The target is a protein from Bacillota that contains the N-terminal domain of a PadR transcription regulator. Its binding site is a largely helical surface, rich in charged residues and tyrosines, bordered by strands and loops.

Target sequence: MDNLQKQFKKGVLDLLVLDLLNHGDAYGYEIISQLDKASDGYYLMKEGSLYPVLYRLEDKNLIQNYRQASEADRAVPRKYYKITEDGIQQLALMKAEWQQFYQITNHVLKG

Starting antibody Fv: VH: EVKLVESGGGLVQPGGSLTLSCATSGFKLYEYDMYWVRQTPEKRLEWVAYIADDFPFKYYSDAVKGRFTISRDNAKNTLFLQMSRLKSEDTAVYYCARADTFRFTYWGQGTSVTVSS VL: DVVMTQTPLSLPVSLGDQASISCRSSQSVEAYSDIYYLHWYLQKPGQSPKLLIYKVSDRASGVPDRFSGSGSGTDFTLKISRVEAEDLGVYFCSQGGEDVEVTFGGGTKLEIK

Predicted starting complex, target first:
Amino acid sequence: MDNLQKQFKKGVLDLLVLDLLNHGDAYGYEIISQLDKASDGYYLMKEGSLYPVLYRLEDKNLIQNYRQASEADRAVPRKYYKITEDGIQQLALMKAEWQQFYQITNHVLKG
Amino acid sequence: EVKLVESGGGLVQPGGSLTLSCATSGFKLYEYDMYWVRQTPEKRLEWVAYIADDFPFKYYSDAVKGRFTISRDNAKNTLFLQMSRLKSEDTAVYYCARADTFRFTYWGQGTSVTVSS
Amino acid sequence: DVVMTQTPLSLPVSLGDQASISCRSSQSVEAYSDIYYLHWYLQKPGQSPKLLIYKVSDRASGVPDRFSGSGSGTDFTLKISRVEAEDLGVYFCSQGGEDVEVTFGGGTKLEIK
């Protein structure tokens, strides 16, 4: 069961993380928390799964990072992620592709 | 100049405990992902433990999960590996490594751990 | 789990020879459309490993252009166009990308015959 869910989620996590950052900059724990909350736990990510997503989105120049103090009690600036202009354009393409995939797949499954 | 120096290795009996240290300099420890990687007597390289750069997310290989704990002290620029319930299979040279996207750009010289009766 | 297999285990050469080292994964290690976190390290005698090539083909700082990497899918190759004495040692490939886990190949010893 976990492996089947993992297979389905793998193709979608990049889209979800990119869309989340399109709504505002966030740091890693915040991304995990927001996906968990928005999906009622369905997209709960382990930390070891999130950073590979962030790294490949950065390698494609779809997001970038910067450091900024976010809490008064934190001595170390947090690492925030921000979607780029290329990321916004890619997100629009990914959403369109997802809609086509969803419609076609459901059509085939219904018969 | 980036420098990593491991220490704390030695000979220990099975079931024993040991804490390794990695003194770092030339960079801010909290800005980089850090790993412990070990090299067995057969010269195979195996990742052991991971700690994330900006939030202390920690991850462990299955071989050490539940027995080892990675941690760091950013004020002292020191990374740690606490090892417990040591087994003969844990015998290795232990390296700390600074990581950039799953590649280990800087390695220490290693510290030797031998688990033997 | 991904298994990384290197061949040959030992590669005796004469100085000035070309050398070729293979790294195969048990399954595709493509992380994202043509991105592979596949890296090569050289461990010289008595030293710790040192990064040589990253993301299949990019040379680390200070690495001479006689080193080149290539490959995709499950098959990756490191080539040395003219072996020099400083190139001797054990070469390791590694992969990552699904989790923060990193898996190494078993190593290839480059030595003078």

Numbering is sequential along each chain. Antibody residues are marked heavy or light, and unmarked residues are the target's. All structures and binding effects here are a prediction model's estimates, not measurements. Each candidate is built on and compared with the reference, the best design so far.

## Candidate 1

Problem: Heavy Asp54 hydrogen-bonds to Tyr51 and the Lys79 backbone, heavy Phe57 rests on Ile32, Glu47 and Tyr51, and light Glu98 pairs with Lys10. What do heavy Asp54Lys, heavy Phe57Gln and light Glu98Trp do?

Solution: Predicted affinity decreases sharply, and no reliable binding arrangement emerges. A positive charge beside Lys79 and the loss of an aromatic ring are plausible causes.

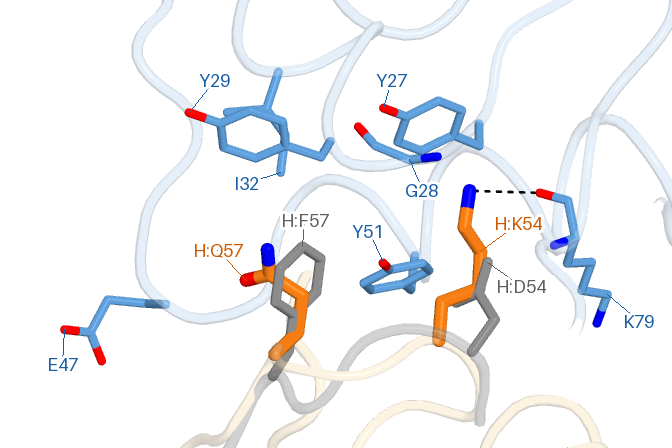
Heavy Asp54Lys and Phe57Gln near Glu47, Tyr51 and Lys79, with old side chains gray, new ones orange and target residues blue. Here and below, any dashes link polar atoms that lie close in one sampled model; the text counts only contacts that most of the models share.

## Candidate 2

Problem: Heavy Tyr50 grazes Tyr51 and Tyr55, light Tyr32 contacts Asp14, Arg56 and Lys60, and light Tyr37 hydrogen-bonds to Asp59. How do heavy Tyr50Asn, light Tyr32Phe and light Tyr37Thr fare?

Solution: The modelled interaction gets weaker, and the antibody's placement is uncertain. Threonine may be too short to reach Asp59.

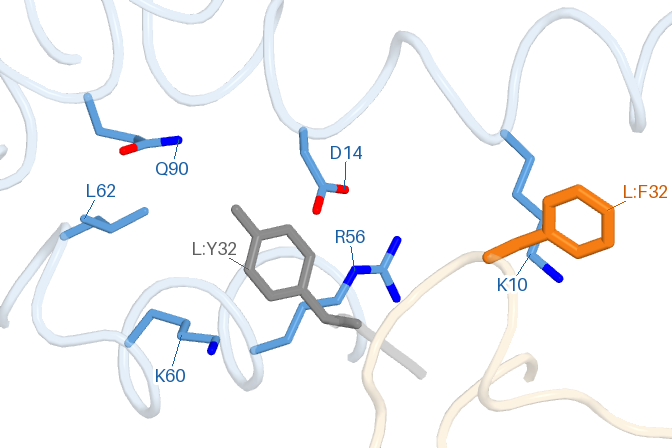
Light Tyr32Phe, laid onto the earlier design's pose, near Asp14, Arg56 and Lys60.

## Candidate 3

Problem: Light Ile35 leans on Lys60, light Glu98 pairs with Lys10, and light Val100 forms a backbone hydrogen bond with Gly48. What follows from light Ile35Thr, Glu98Leu and Val100Thr?

Solution: The set is predicted to be tolerated, with no clear change. The Lys10 salt bridge and the backbone bond disappear, but light Thr35 hydrogen-bonds to Lys60 and light Thr100 reaches Pro52, perhaps compensating.

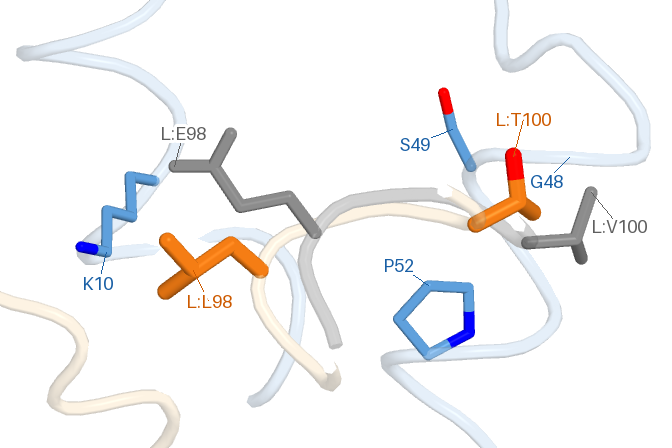
Light Val100Thr and Glu98Leu beside Lys10, Gly48 and Pro52.

## Candidate 4

Problem: Heavy Asp54 bonds to Tyr51 and Lys79, heavy Phe102 covers Pro52 and Tyr55, and light Ile35 touches Lys60. What is the effect of heavy Asp54Asn, heavy Phe102Met and light Ile35Phe?

Solution: This candidate is expected to be a weaker binder. Without a dependable model of the complex, one can only suspect the lost charge near Lys79 or the lost ring against Pro52.

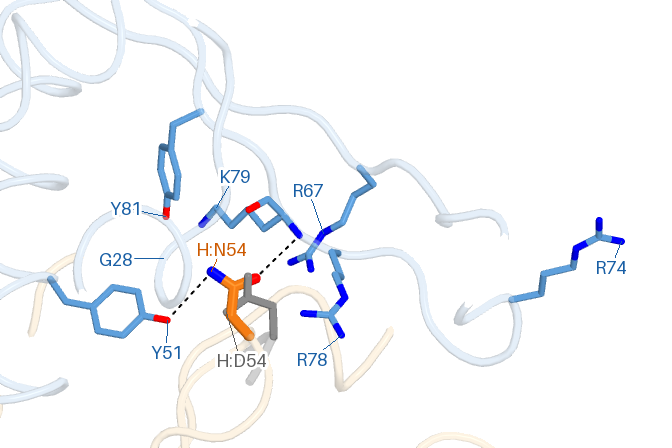
Heavy Asp54Asn near Tyr51, Arg74, Arg78 and Lys79.

## Candidate 5

Problem: Heavy Tyr30 lies against Val76 and Pro77, heavy Asp33 hydrogen-bonds to Tyr55, and light Asp99 brushes Gly48, Ser49 and Pro52. Where do heavy Tyr30Met, heavy Asp33Val and light Asp99Tyr lead?

Solution: The combination is computed to be unfavorable and has no clear docking position. Valine's side chain cannot hydrogen-bond to Tyr55, which may contribute.

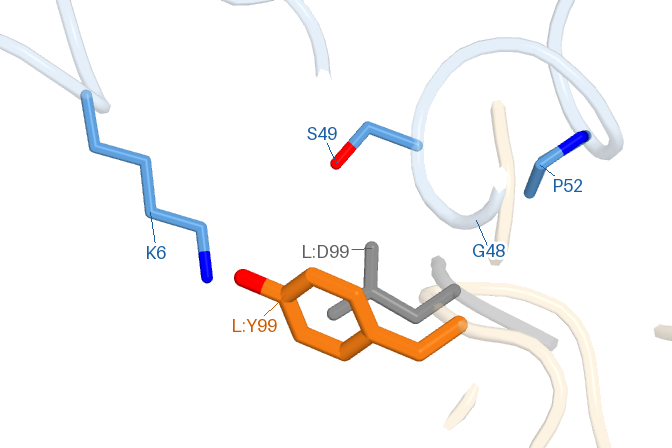
Light Asp99Tyr near Lys6, Gly48, Ser49 and Pro52.

## Candidate 6

Problem: Heavy Ala52 and Phe57 both touch Tyr51, while heavy Phe102 meets Pro52 and Tyr55. What happens with heavy Ala52Met, Phe57Leu and Phe102Ile?

Solution: Predicted affinity decreases, leaving the new contacts uncertain. Flat rings may fit the target's tyrosines better than branched side chains, or methionine may crowd Tyr51.

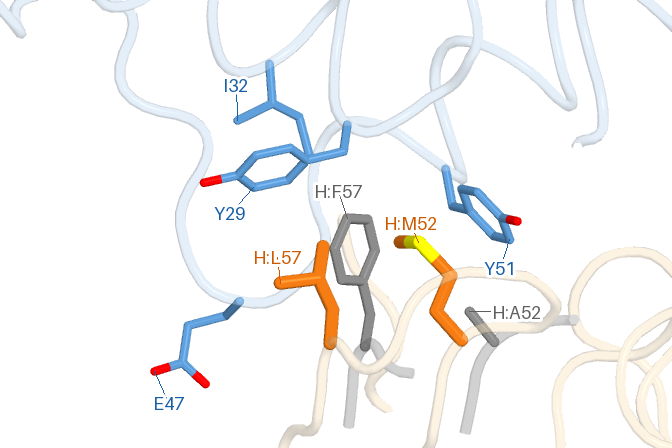
Heavy Phe57Leu and Ala52Met beside Ile32, Glu47 and Tyr51.

## Candidate 7

Problem: Heavy Ala52 touches Tyr51, heavy Thr101 touches Tyr55, and light Val100 sits against Gly48. How do heavy Ala52Asn, heavy Thr101Lys and light Val100Leu compare?

Solution: The modelled interaction gets much stronger, and this candidate becomes the reference. Heavy Lys101 lies along Tyr55 and forms salt bridges with Glu58 and Asp59. Light Leu100 keeps the backbone bond to Gly48 and extends to Pro52 and Tyr55, while heavy Asn52 stays on Tyr51. Charge pairing and fuller packing probably contribute, though neither is tested alone.

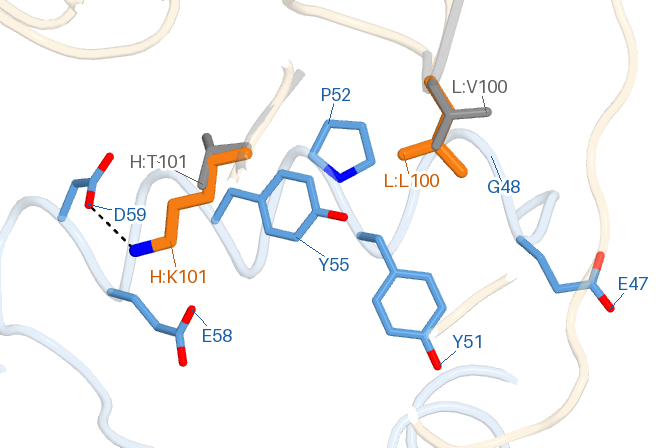
Light Val100Leu and heavy Thr101Lys with Gly48, Pro52, Tyr55, Glu58 and Asp59.

## Candidate 8

Problem: Heavy Asn52 contacts Tyr51, light Glu98 pairs with Lys10, and light Asp99 skims Gly48, Ser49 and Pro52. What comes of heavy Asn52Ala, light Glu98Asp and light Asp99Glu?

Solution: Predicted affinity is about the same, so the reference stays. Light Asp98 keeps the Lys10 salt bridge, and light Glu99 adds bridges to Lys6 and Lys46. Heavy Ala52 still touches Tyr51, suggesting that the asparagine is not essential.

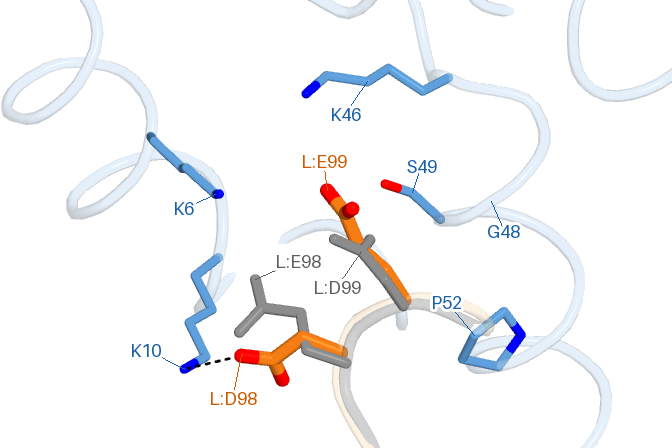
Light Glu98Asp and Asp99Glu near Lys6, Lys10 and Lys46.

## Candidate 9

Problem: Heavy Tyr30 touches Val76, heavy Lys101 bridges Glu58 and Asp59, and the backbone of light Ser33 bonds to Lys60. What do heavy Tyr30Asp, heavy Lys101Phe and light Ser33Asp change?

Solution: They are predicted to be very damaging. Heavy Asp30 bonds to Arg67 through its backbone, and light Asp33 pairs with Lys60. Heavy Phe101 still contacts Tyr55 and Asp59 but cannot form salt bridges, a likely cost. Light Leu100 also loses its bond to Gly48.

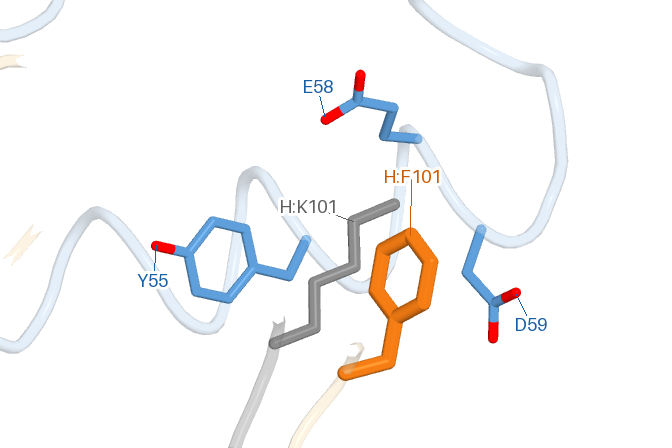
Heavy Lys101Phe against Tyr55, Glu58 and Asp59.

## Candidate 10

Problem: Heavy Asn52 meets Tyr51, light Ser33 meets Lys60, and light Tyr37 hydrogen-bonds to Asp59 and the backbone of Tyr55 and Arg56. What results from heavy Asn52Asp, light Ser33Glu and light Tyr37Asn?

Solution: A much weaker binder is expected, with no trustworthy fit to the target. As in candidate 2, a shorter residue at light 37 probably misses the tyrosine's partners.

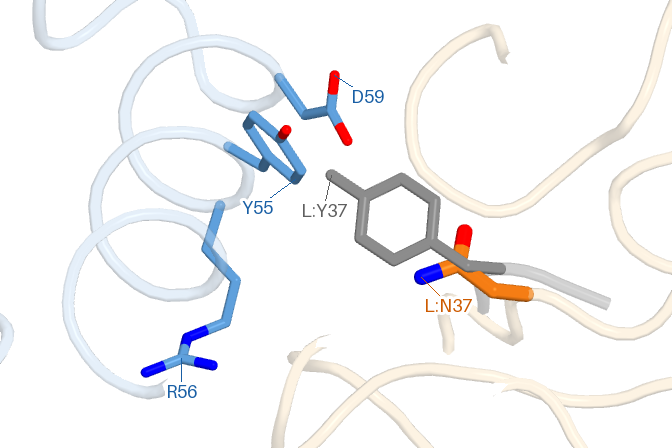
Light Tyr37Asn near Tyr55, Arg56 and Asp59.

## Candidate 11

Problem: Heavy Glu31 grazes Arg67, heavy Asp54 pairs with Arg74 and bonds to the Lys79 backbone, and heavy Phe57 rests on Glu47 and Tyr51. How do heavy Glu31Leu, Asp54Tyr and Phe57Thr perform?

Solution: Predicted affinity decreases steeply. Heavy Leu31 contacts Arg67, heavy Tyr54 lies on Val76, Pro77 and Arg78, and heavy Thr57 hydrogen-bonds to Glu47. These contacts apparently cannot make up for losing a ring and two acids beside a basic patch.

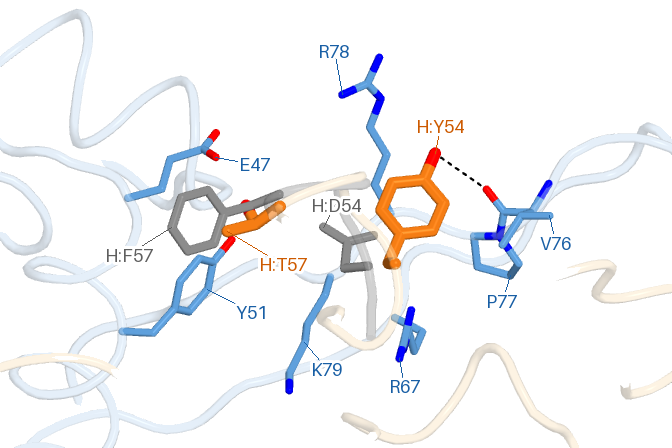
Heavy Asp54Tyr and Phe57Thr near Glu47, Tyr51, Pro77, Arg78 and Lys79.

## Candidate 12

Problem: Heavy Tyr30 contacts Val76, heavy Lys101 pairs with Glu58 and Asp59, and light Ala31 just reaches Arg56. What if heavy Tyr30Asp and Lys101Phe accompany light Ala31Gly?

Solution: The modelled interaction gets weaker. Heavy Asp30 again bonds to Arg67, light Gly31 makes no lasting contact, and heavy Phe101 covers the two acids without balancing their charge. The loss is smaller than in candidate 9, hinting that light Asp33 is costly there or that the glycine helps here.

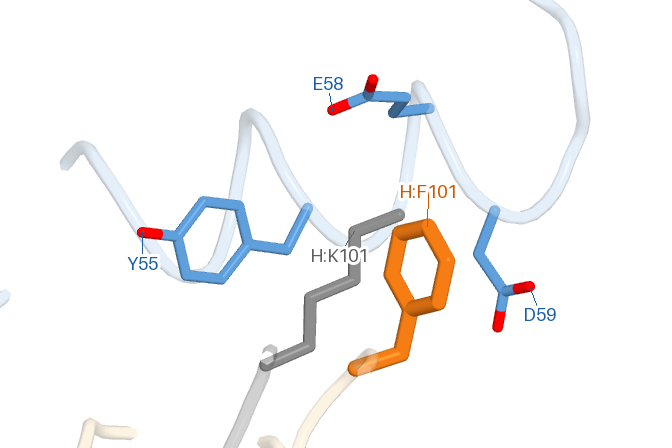
Heavy Lys101Phe beside Tyr55, Glu58 and Asp59.

## Candidate 13

Problem: Heavy Asn52 touches Tyr51, heavy Asp53 bridges Arg67 and Lys79, and light Ser33 bonds to Lys60. What is the outcome of heavy Asn52Pro, heavy Asp53Asn and light Ser33Asp?

Solution: This set is computed to be strongly unfavorable. Heavy Pro52 stays on Tyr51 and light Asp33 pairs with Lys60, but heavy Asn53 keeps only a hydrogen bond to Arg67. The two lost salt bridges may matter, and proline may also strain the loop.

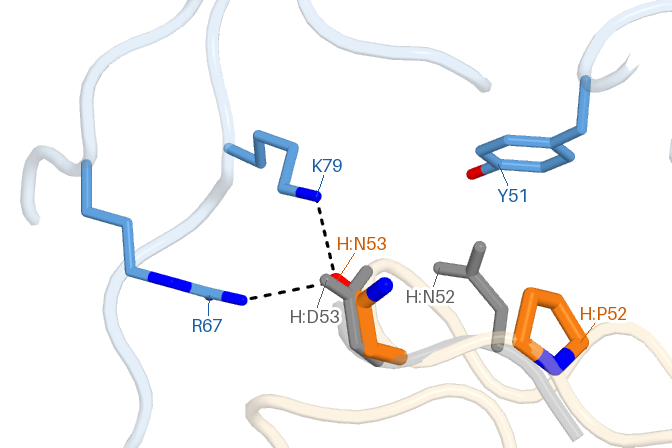
Heavy Asp53Asn and Asn52Pro with Tyr51, Arg67 and Lys79.

## Candidate 14

Problem: Heavy Phe57 lies on Glu47 and Tyr51, light Ser33 bonds to Lys60, and light Leu100 spans Gly48, Pro52 and Tyr55. What do heavy Phe57Tyr, light Ser33Arg and light Leu100Ile bring?

Solution: The mutations are predicted to be damaging. Heavy Tyr57 adds contact with Ile32, and light Arg33 keeps the backbone bond, though it places a positive charge near Lys60. Light Ile100 loses the Gly48 hydrogen bond and the Tyr55 contact, possibly because it branches closer to the backbone.

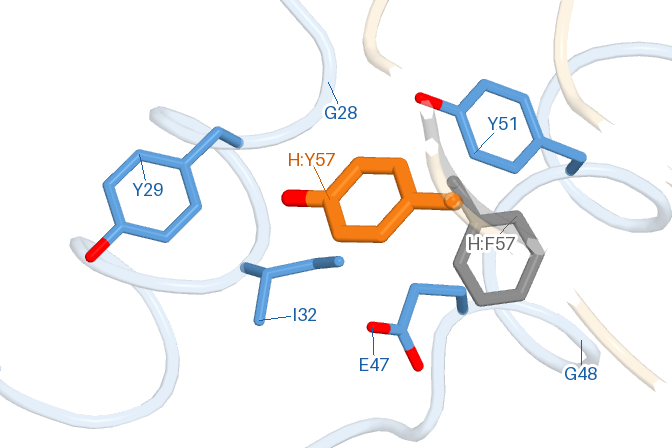
Heavy Phe57Tyr near Ile32, Glu47 and Tyr51.

## Candidate 15

Problem: Heavy Tyr30 touches Val76, heavy Asp33 hydrogen-bonds to Tyr55, and light Ala31 grazes Arg56. How do heavy Tyr30His, heavy Asp33Glu and light Ala31Gly turn out?

Solution: Predicted affinity increases, making this the new reference. Heavy Glu33 keeps the hydrogen bond and also lies against Tyr55, as light Tyr37 now does. Heavy His30 and light Gly31 make only glancing contacts, and light Ser33 loses its bond to Lys60. Closer packing around Tyr55 is a plausible explanation, though no mutation is isolated.

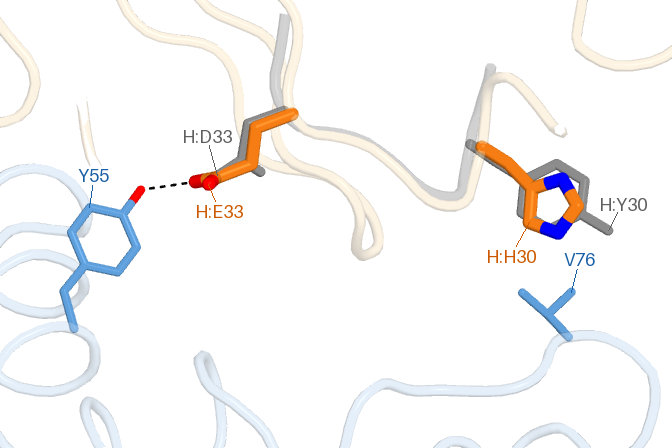
Heavy Tyr30His and Asp33Glu with Tyr55 and Val76.

## What the target wants

Candidate 15 is the best design overall. It carries heavy Tyr30His, Asp33Glu, Ala52Asn and Thr101Lys, with light Ala31Gly and Val100Leu. It is expected to be a much stronger binder than the start, although confidence in its modelled interface is only moderate.

Final sequence: VH: EVKLVESGGGLVQPGGSLTLSCATSGFKLHEYEMYWVRQTPEKRLEWVAYINDDFPFKYYSDAVKGRFTISRDNAKNTLFLQMSRLKSEDTAVYYCARADKFRFTYWGQGTSVTVSS VL: DVVMTQTPLSLPVSLGDQASISCRSSQSVEGYSDIYYLHWYLQKPGQSPKLLIYKVSDRASGVPDRFSGSGSGTDFTLKISRVEAEDLGVYFCSQGGEDLEVTFGGGTKLEIK

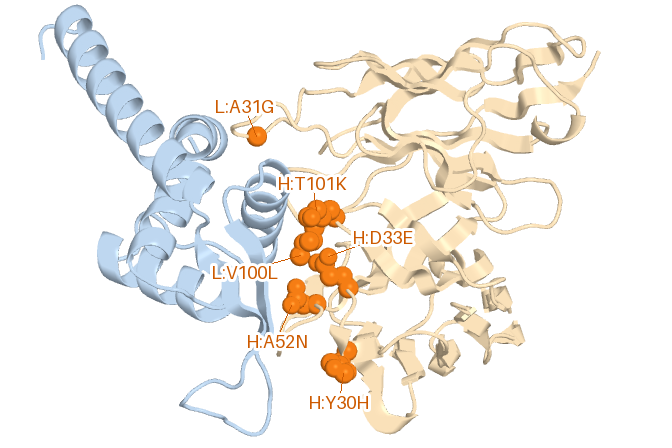
The final complex, with the target pale blue, the antibody pale orange and side chains that differ from the start as orange spheres.

Because the mutations come in groups, single-position preferences are inferences. The predictions favor enclosing Tyr55 with glutamate at heavy 33, phenylalanine at heavy 102, leucine at light 100 and tyrosine at light 37, which also hydrogen-bonds to Asp59. Phenylalanine at heavy 57 suits Tyr51. They also favor matched charges: lysine at heavy 101 for Glu58 and Asp59, and aspartates at heavy 53 and 54 for the basic patch around Arg67 and Lys79. Light 98 and heavy 52 appear to allow some variation.

The predictions argue against removing those aspartates, shortening light Tyr37, or replacing heavy Phe57, Lys101 or Phe102. Charged residues at light 33 appear only in candidates with lower predicted affinity, even when they pair with Lys60, so a new salt bridge alone is no assurance of a better design.